Designing a minibinder for a bacterial CopY family transcriptional regulator

Target sequence: MKSHFHSIAQLTRRERQIMDVLFQRGEASVAEVIEHLPDPPGYSAVRALLRLMEQKGYVTHHEQGAKYIYRPAIAPESARKSAVVRLLETFFHGSAEHAVAALLDHSAAELSDEQAARLVALIEQHRQGGSGS

Starting binder: NIVRAYERFIEEKDISFDLFLDEAAKDDEEEEDDDEEKDDFIFEMVSSYSEFRESALAFLEILKALQ

Computed backbone of the complex, before any changes:
């Protein structure tokens, strides 16, 4: 599956749990989702979450008889993964270099060797991030 | 440590939101619960929380980069 990255951190705990059920089963009704959730909330809550998740592009549904059946969908992930990218565009003109430079100017005296290595790794990951898309 | 404090803040908000979901839907026993006003209210709350959480996570990523 060429599903582009959806940060699991952008989903709430319940939304992530719902996605896990849908990935495990392939598809599910609201009742089936509830059956497989740990300590599930009620039907109205799960339905509202699925409705939002569909609007956000994480799931889609089809009808089978009188019931909606949900399954994972490919979402326009760049916009959601990119809450950070939107901040870069808003404040740094889309330039990761300018954002990193600003952060280093404020933090350079306190970076440990481990923190510096982690930042270098993040920079390298960002530099490579578009090549397989 | 400001990053850990903010992570705890978001986690506490996630817990509170989960409790809201449990309370708001606690009387539901069938998928045919036909309360449009309740459904719309819950949907509005989950939508609002989703927007809050997206912004909070973006800010958290900035805080992490400062450490």

All structures and binding outcomes here are computed by a model, and none is measured.

Trial 1. What do the binder mutations Y49->H, E54->D and A58->E do? All lie in helix 2, where Y49 rests on target T12 and the others make no lasting contact.

Prediction: The variant is less likely to bind, so the start remains the working design. H49 only grazes target T12, D54 brushes target Q10, and binder L21 leaves target A45 and L49. The lost packing may be the cost.

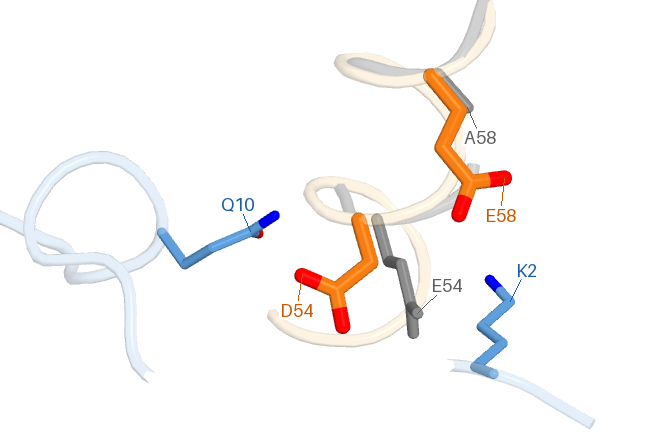
E54->D and A58->E near target K2 and Q10, with old side chains gray (overlaid on the new pose), new ones orange and target residues blue. Throughout, dashed lines are the polar contacts of just the one model drawn; some don't hold up in repeat predictions, and the text doesn't count them.

Trial 2. What about D28->T, E31->Y and S50->Q? In the binder's loop, D28 hydrogen-bonds to target S44 and E31 contacts target Y43. S50, in helix 2, hydrogen-bonds to target K56.

Prediction: Binding becomes far less likely, and the mutations are dropped. The model cannot place the variant reliably, perhaps because several polar anchors change together.

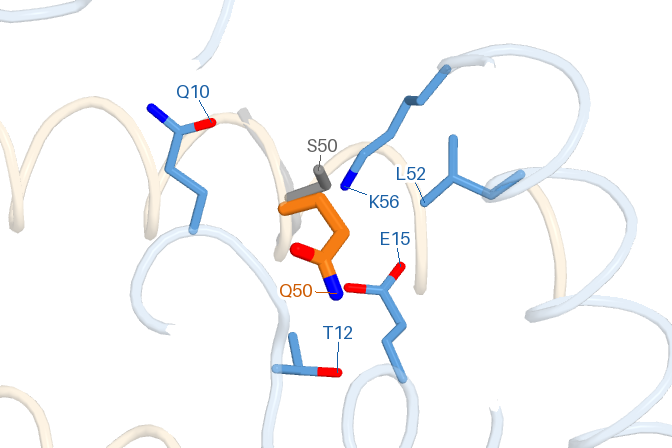
S50->Q, overlaid on the earlier pose, with target T12, L52 and K56.

Trial 3. How do D22->K, D28->E and E61->D fare? D22, in helix 1, forms a salt bridge with target R14, D28 holds target S44, and E61 has no partner.

Prediction: This variant is more likely to bind and becomes the working design. K22 pairs with target D39 and lies against target P41, while binder D18 takes over target R14. The longer E28 keeps the bonds to target S44 and also reaches the backbone of target Y43. Either new arrangement could explain the gain.

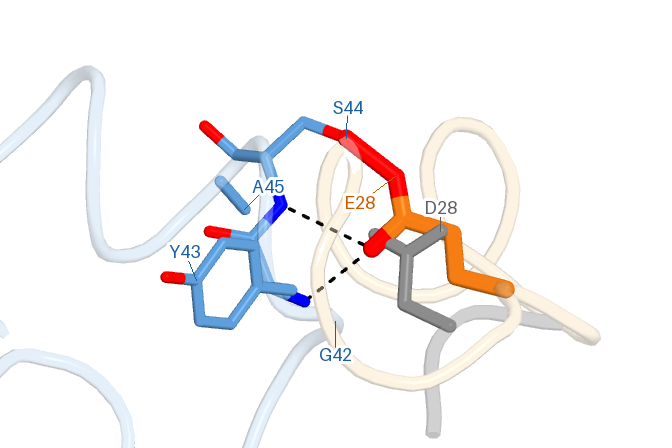
D28->E beside target G42, Y43, S44 and A45.

Trial 4. What follows from Y49->A and E54->V in helix 2? Y49 now only skims target T12, and E54 has no regular partner.

Prediction: The model finds binding much less likely, and neither is kept. Both new residues stay clear of the target, and binder D40 loses its salt bridge to target R51. These changes hardly explain so large a drop.

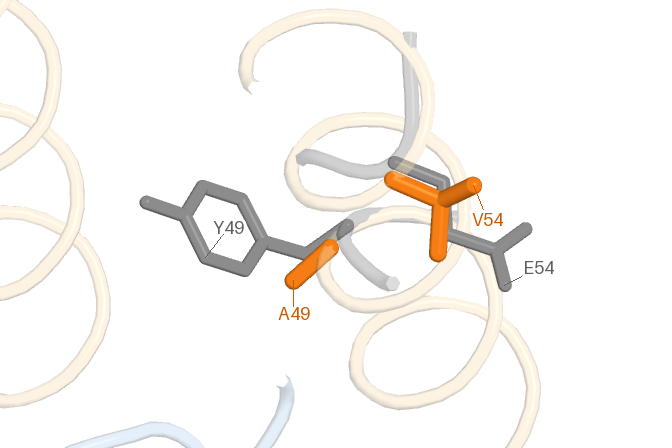
Y49->A and E54->V, with the old binder overlaid on the new pose and no target residue near enough to draw.

Trial 5. What happens with A25->T and F43->E? A25, in helix 1, touches target G42, and F43, in helix 2, lies against target A48, R51 and L52.

Prediction: The chance of binding rises, and both join the working design. T25 hydrogen-bonds to the backbone of target G42, and E43 replaces binder D40 as the salt-bridge partner of target R51. Binder I42 and V46 gain packing on target A45 and A48, respectively. Well-matched polar groups may outweigh the lost ring.

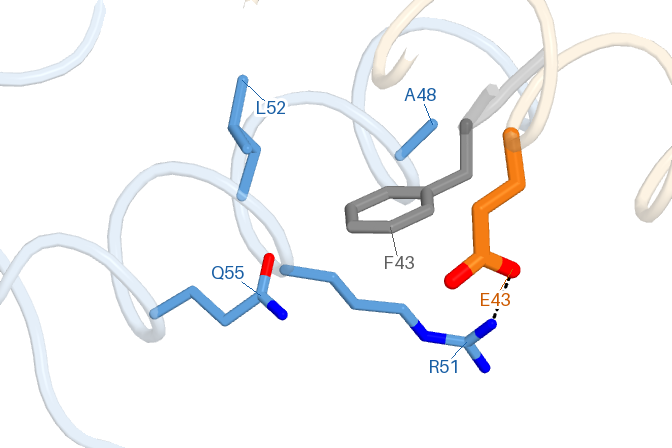
F43->E among target A48, R51, L52 and Q55.

Trial 6. Do E7->I, K64->E and Q67->R matter? They sit near the binder's ends, where none of the old residues holds the target.

Prediction: The variant is far less likely to bind and is set aside. The binder settles differently, with R67 brushing target Q115 and R118. The contacts offer no clear cause.

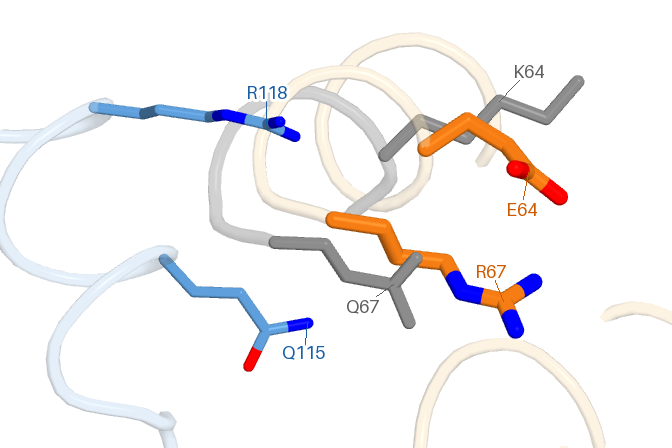
Q67->R and K64->E with target Q115 and R118, the old binder overlaid on the new pose.

Trial 7. What is the effect of V3->T, K22->H and R53->P? V3 is off the interface, K22 pairs with target D39, and R53, in helix 2, leans on target T12.

Prediction: Binding is much less likely, so the working design stands. No dependable placement emerges. Histidine probably weakens the charge pair, and proline may disrupt the helix.

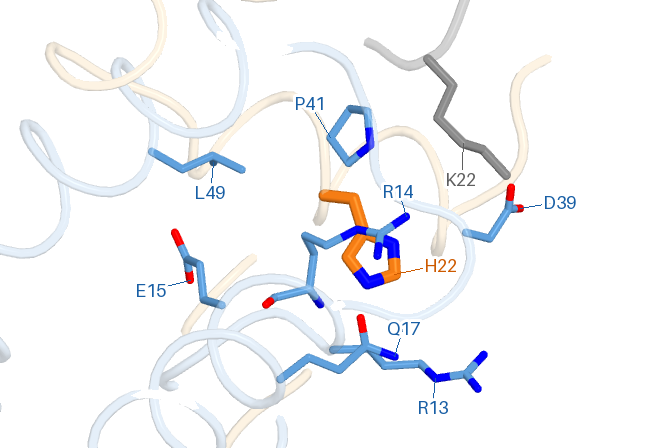
K22->H, overlaid on the earlier pose, near target R14, D39 and P41.

Trial 8. How about R4->K, E43->D and L57->Q? Of these, only E43 engages the target, touching its A48 and pairing with its R51.

Prediction: Binding is about equally likely, and nothing is carried forward. D43 keeps the salt bridge without the packing, and Q57 meets target Q10. Charge seems to matter more than length at 43.

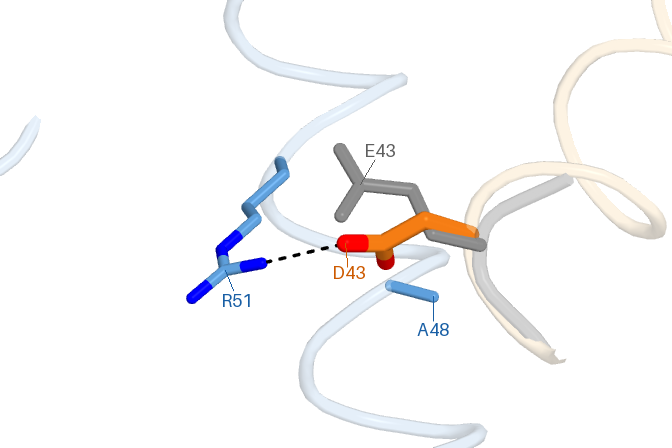
E43->D with target A48 and R51.

Trial 9. Where do E31->Q, R53->Q and L57->R lead? E31 touches target Y43 and pairs with target K67, R53 rests on target T12, and L57 has no partner.

Prediction: They make binding less likely and are discarded. Neutral Q31 loses the salt bridge, Q53 still meets target T12, and R57 approaches target R16 and R86. Lost attraction and added repulsion may both contribute.

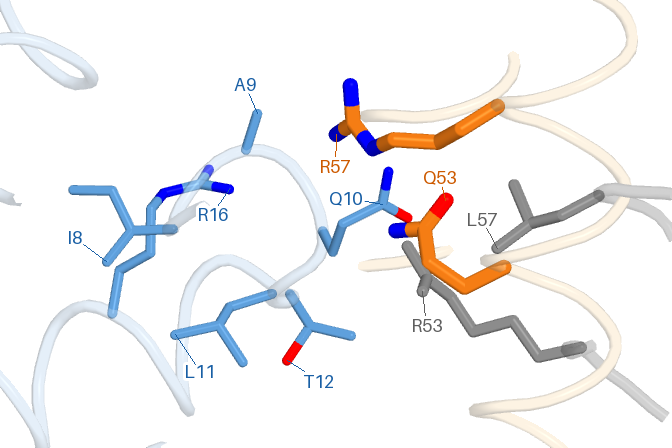
R53->Q and L57->R near target Q10, T12 and R16.

Trial 10. What comes of K22->Y and E28->L? K22 pairs with target D39, and E28 hydrogen-bonds to target S44 and the backbone of target Y43.

Prediction: The likelihood of binding falls sharply, and both are rejected. The model finds no convincing complex, plausibly because tyrosine lacks the charge and leucine's side chain cannot hydrogen-bond.

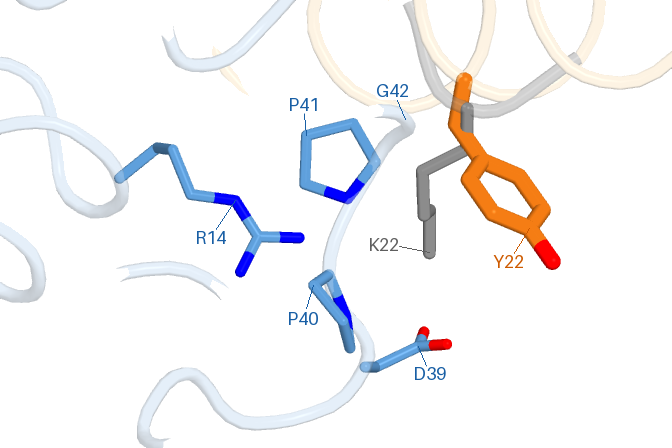
K22->Y, overlaid on the earlier pose, with target R14, D39 and P41.

Trial 11. What changes with E11->D and L19->A? Both sit in helix 1 without lasting target contact.

Prediction: The variant is about as likely to bind, and the working design stays. Neither new residue engages the target, which probably explains the tolerance.

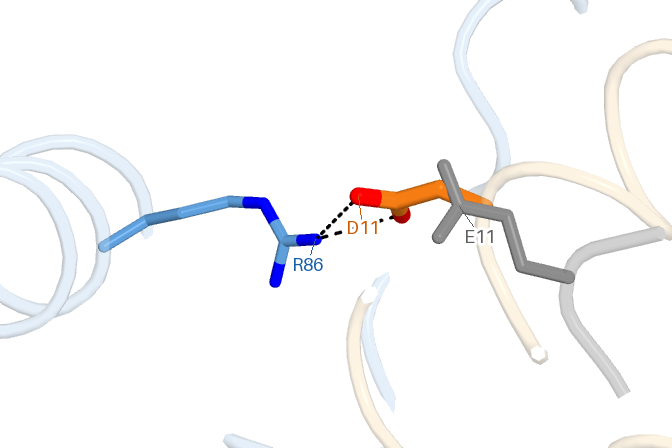
E11->D with target R86.

Trial 12. How does the binder take D18->E, K22->H and E28->Q? D18, in helix 1, pairs with target R14, K22 pairs with target D39, and E28 bonds to target Y43 and S44.

Prediction: It is less likely to bind, so these are not kept. E18 bridges target R13 and R14, and Q28 preserves the hydrogen bonds, but H22 only skims target D39. That lost salt bridge is a likely cause, though Q28 also gives up a charge.

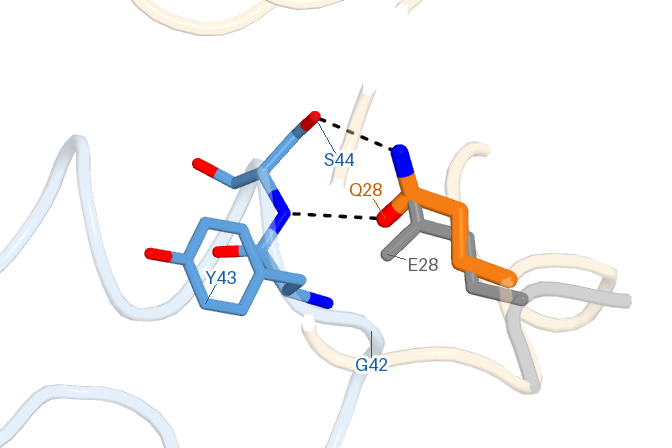
E28->Q beside target G42, Y43 and S44.

Trial 13. What do E31->W, R53->V and K64->Y bring? E31 contacts target Y43 and K67, R53 touches target T12, and K64 has no partner.

Prediction: Binding is far less likely, and the set is dropped. The binder's position becomes uncertain. Hydrophobic replacements may suit these polar surroundings poorly.

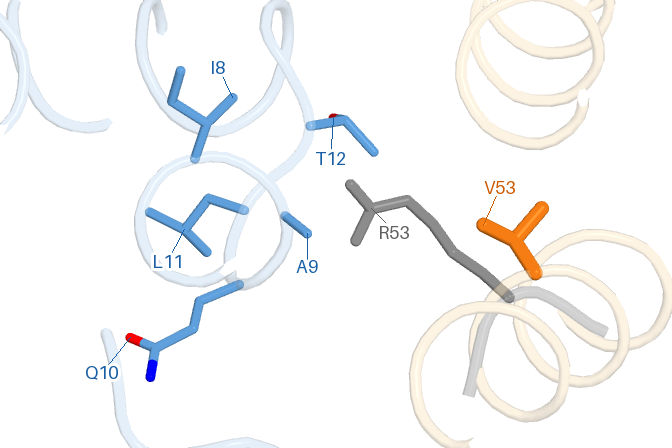
R53->V, overlaid on the earlier pose, near target Q10, L11 and T12.

Trial 14. What results from K22->A, I42->V and E43->F? K22 and E43 pair with target D39 and R51, respectively, and I42, in helix 2, covers target S44 and A45.

Prediction: The model rates binding less likely, leaving the working design unchanged. A22 touches target P41, V42 meets target S44 and A48, and F43 spreads across target A48, R51, L52 and Q55. This packing apparently cannot replace the lost salt bridges, which include binder D18's with target R14.

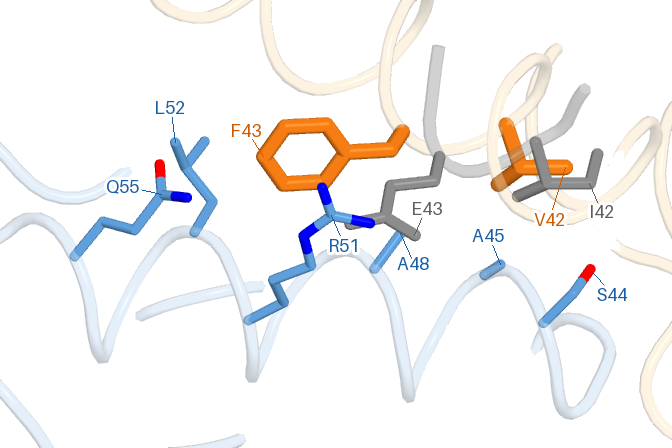
E43->F and I42->V with target S44, A48, R51 and L52.

Trial 15. What about I42->T and K64->S? I42 lies on target S44 and A45, while K64 is off the interface.

Prediction: Binding is roughly as likely as before, and neither is adopted. T42 keeps the packing and hydrogen-bonds to target S44. The binder moves, its D34 reaching target Y43 as its D39 leaves target R47, so gains and losses may cancel.

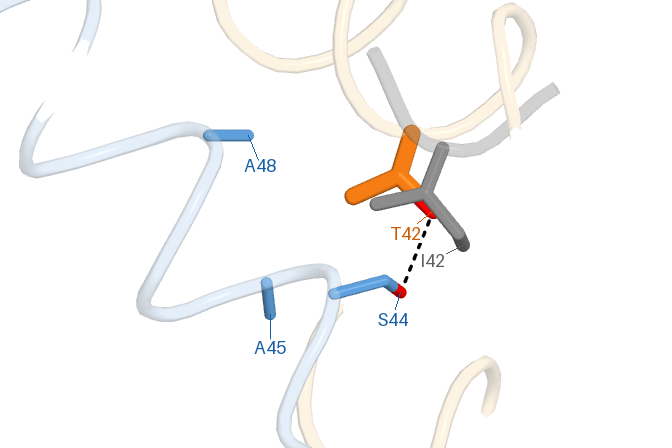
I42->T beside target S44, A45 and A48.

Trial 16. How do V3->I, D14->E and R53->Q perform? V3 has no partner, while D14, in helix 1, and R53 both touch target T12.

Prediction: The variant is less likely to bind and is passed over. E14 adds a hydrogen bond to the backbone of target R13, but Q53 makes only glancing contact with target T12. Every variant replacing R53 has fared worse, hinting that arginine helps, although it never changed alone.

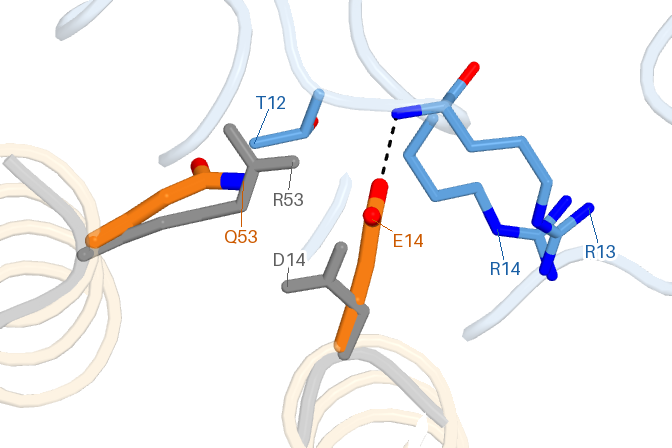
R53->Q and D14->E near target T12, R13 and R14, the old binder overlaid on the new pose.

Trial 17. What happens with D34->V, D35->P and E54->D? The loop aspartates make no lasting contact, and E54 now pairs with target K56.

Prediction: Binding becomes more likely, and this is the new working design. V34 settles against target S44, D54 keeps the salt bridge, and binder E31 gains a hydrogen bond to target Y43. P35 makes no lasting contact but may stiffen the loop. E54->D also appeared in the unfavorable trial 1, so the loop changes seem the likelier cause.

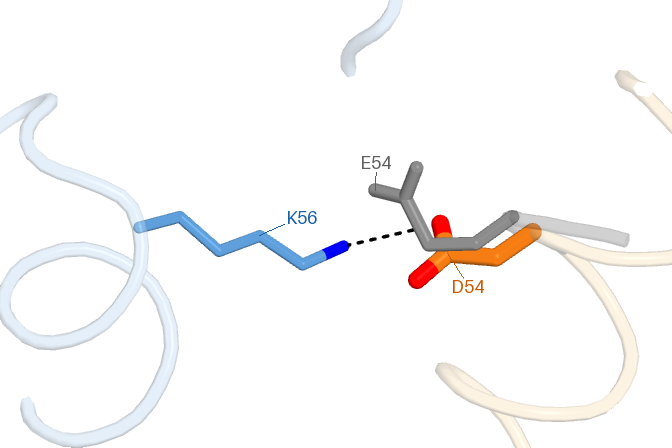
E54->D with target K56.

Trial 18. What follows from D27->G, E43->R and E44->A? E43 pairs with target R51, while D27 in the loop and E44 in helix 2 have no partners.

Prediction: Binding is much less likely, and none is retained. The model gives no trustworthy arrangement. R43 would face another arginine, probably turning attraction into repulsion.

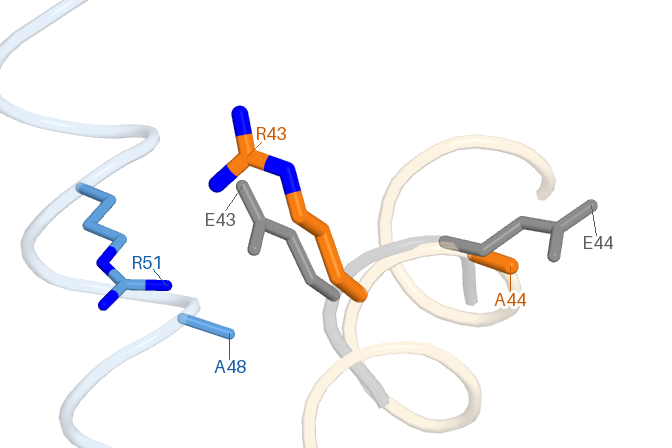
E43->R and E44->A, overlaid on the earlier pose, with target A48 and R51.

Trial 19. What do E12->T, K22->A and E43->R do? E12, in helix 1, has no partner, K22 pairs with target D39, and E43 pairs with target R51.

Prediction: This variant is far less likely to bind and is discarded. It cannot be placed with any certainty, plausibly because one charge pair is removed and another becomes repulsive.

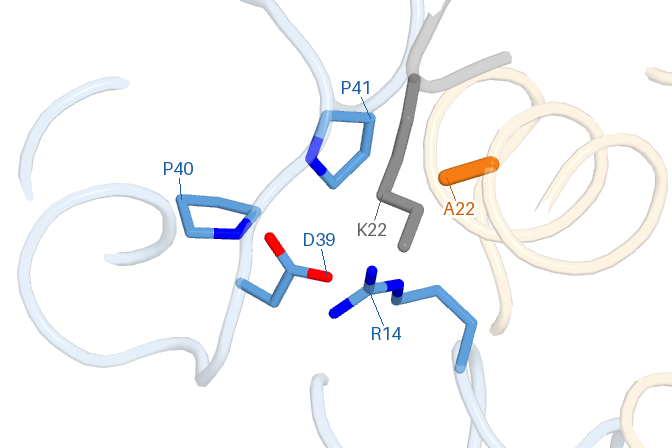
K22->A, overlaid on the earlier pose, near target R14, D39 and P41.

The best design comes from trial 17 and carries D22->K, A25->T, D28->E, D34->V, D35->P, F43->E, E54->D and E61->D. By the model, it is far more likely to bind than the start, with a confidently predicted interface.

Final binder: NIVRAYERFIEEKDISFDLFLKEATKDEEEEEDVPEEKDDFIEEMVSSYSEFRDSALAFLDILKALQ

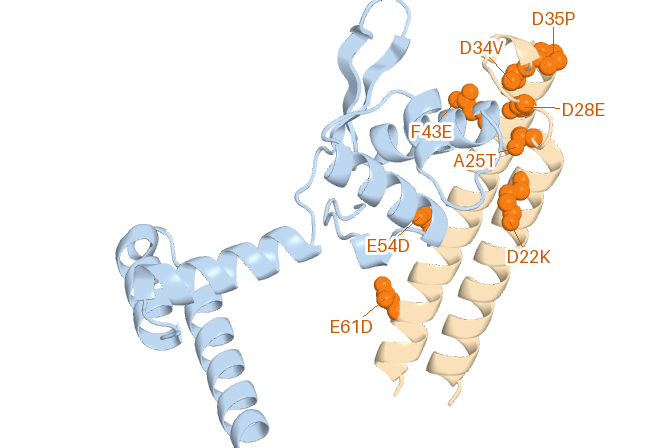
The final complex, with the target pale blue, the binder pale orange and side chains that differ from the start as orange spheres.

The predictions favor a binder that matches this target's mostly positive face, though mutations came in groups and individual credit remains an inference. Acidic side chains suit binder 18 opposite target R14, binder 31 and 39 near target R47, binder 43 opposite target R51, and binder 54 opposite target K56. Binder 22 favors lysine, which reaches target D39 despite the nearby positive charge of target R14.

Target G42, Y43 and S44 call for hydrogen-bonding partners, supplied by binder T25, E28 and E31, with V34 alongside. Binder L21, I42 and V46 provide nonpolar cover across target A45, A48, L49 and L52, and threonine appears tolerable at 42. Binder D14 and R53 meet target T12, and S50 bonds to target K56.

The predictions argue against arginine at binder 43 or 57, hydrophobic replacements at 28 or 31, and giving up K22, Y49 or R53.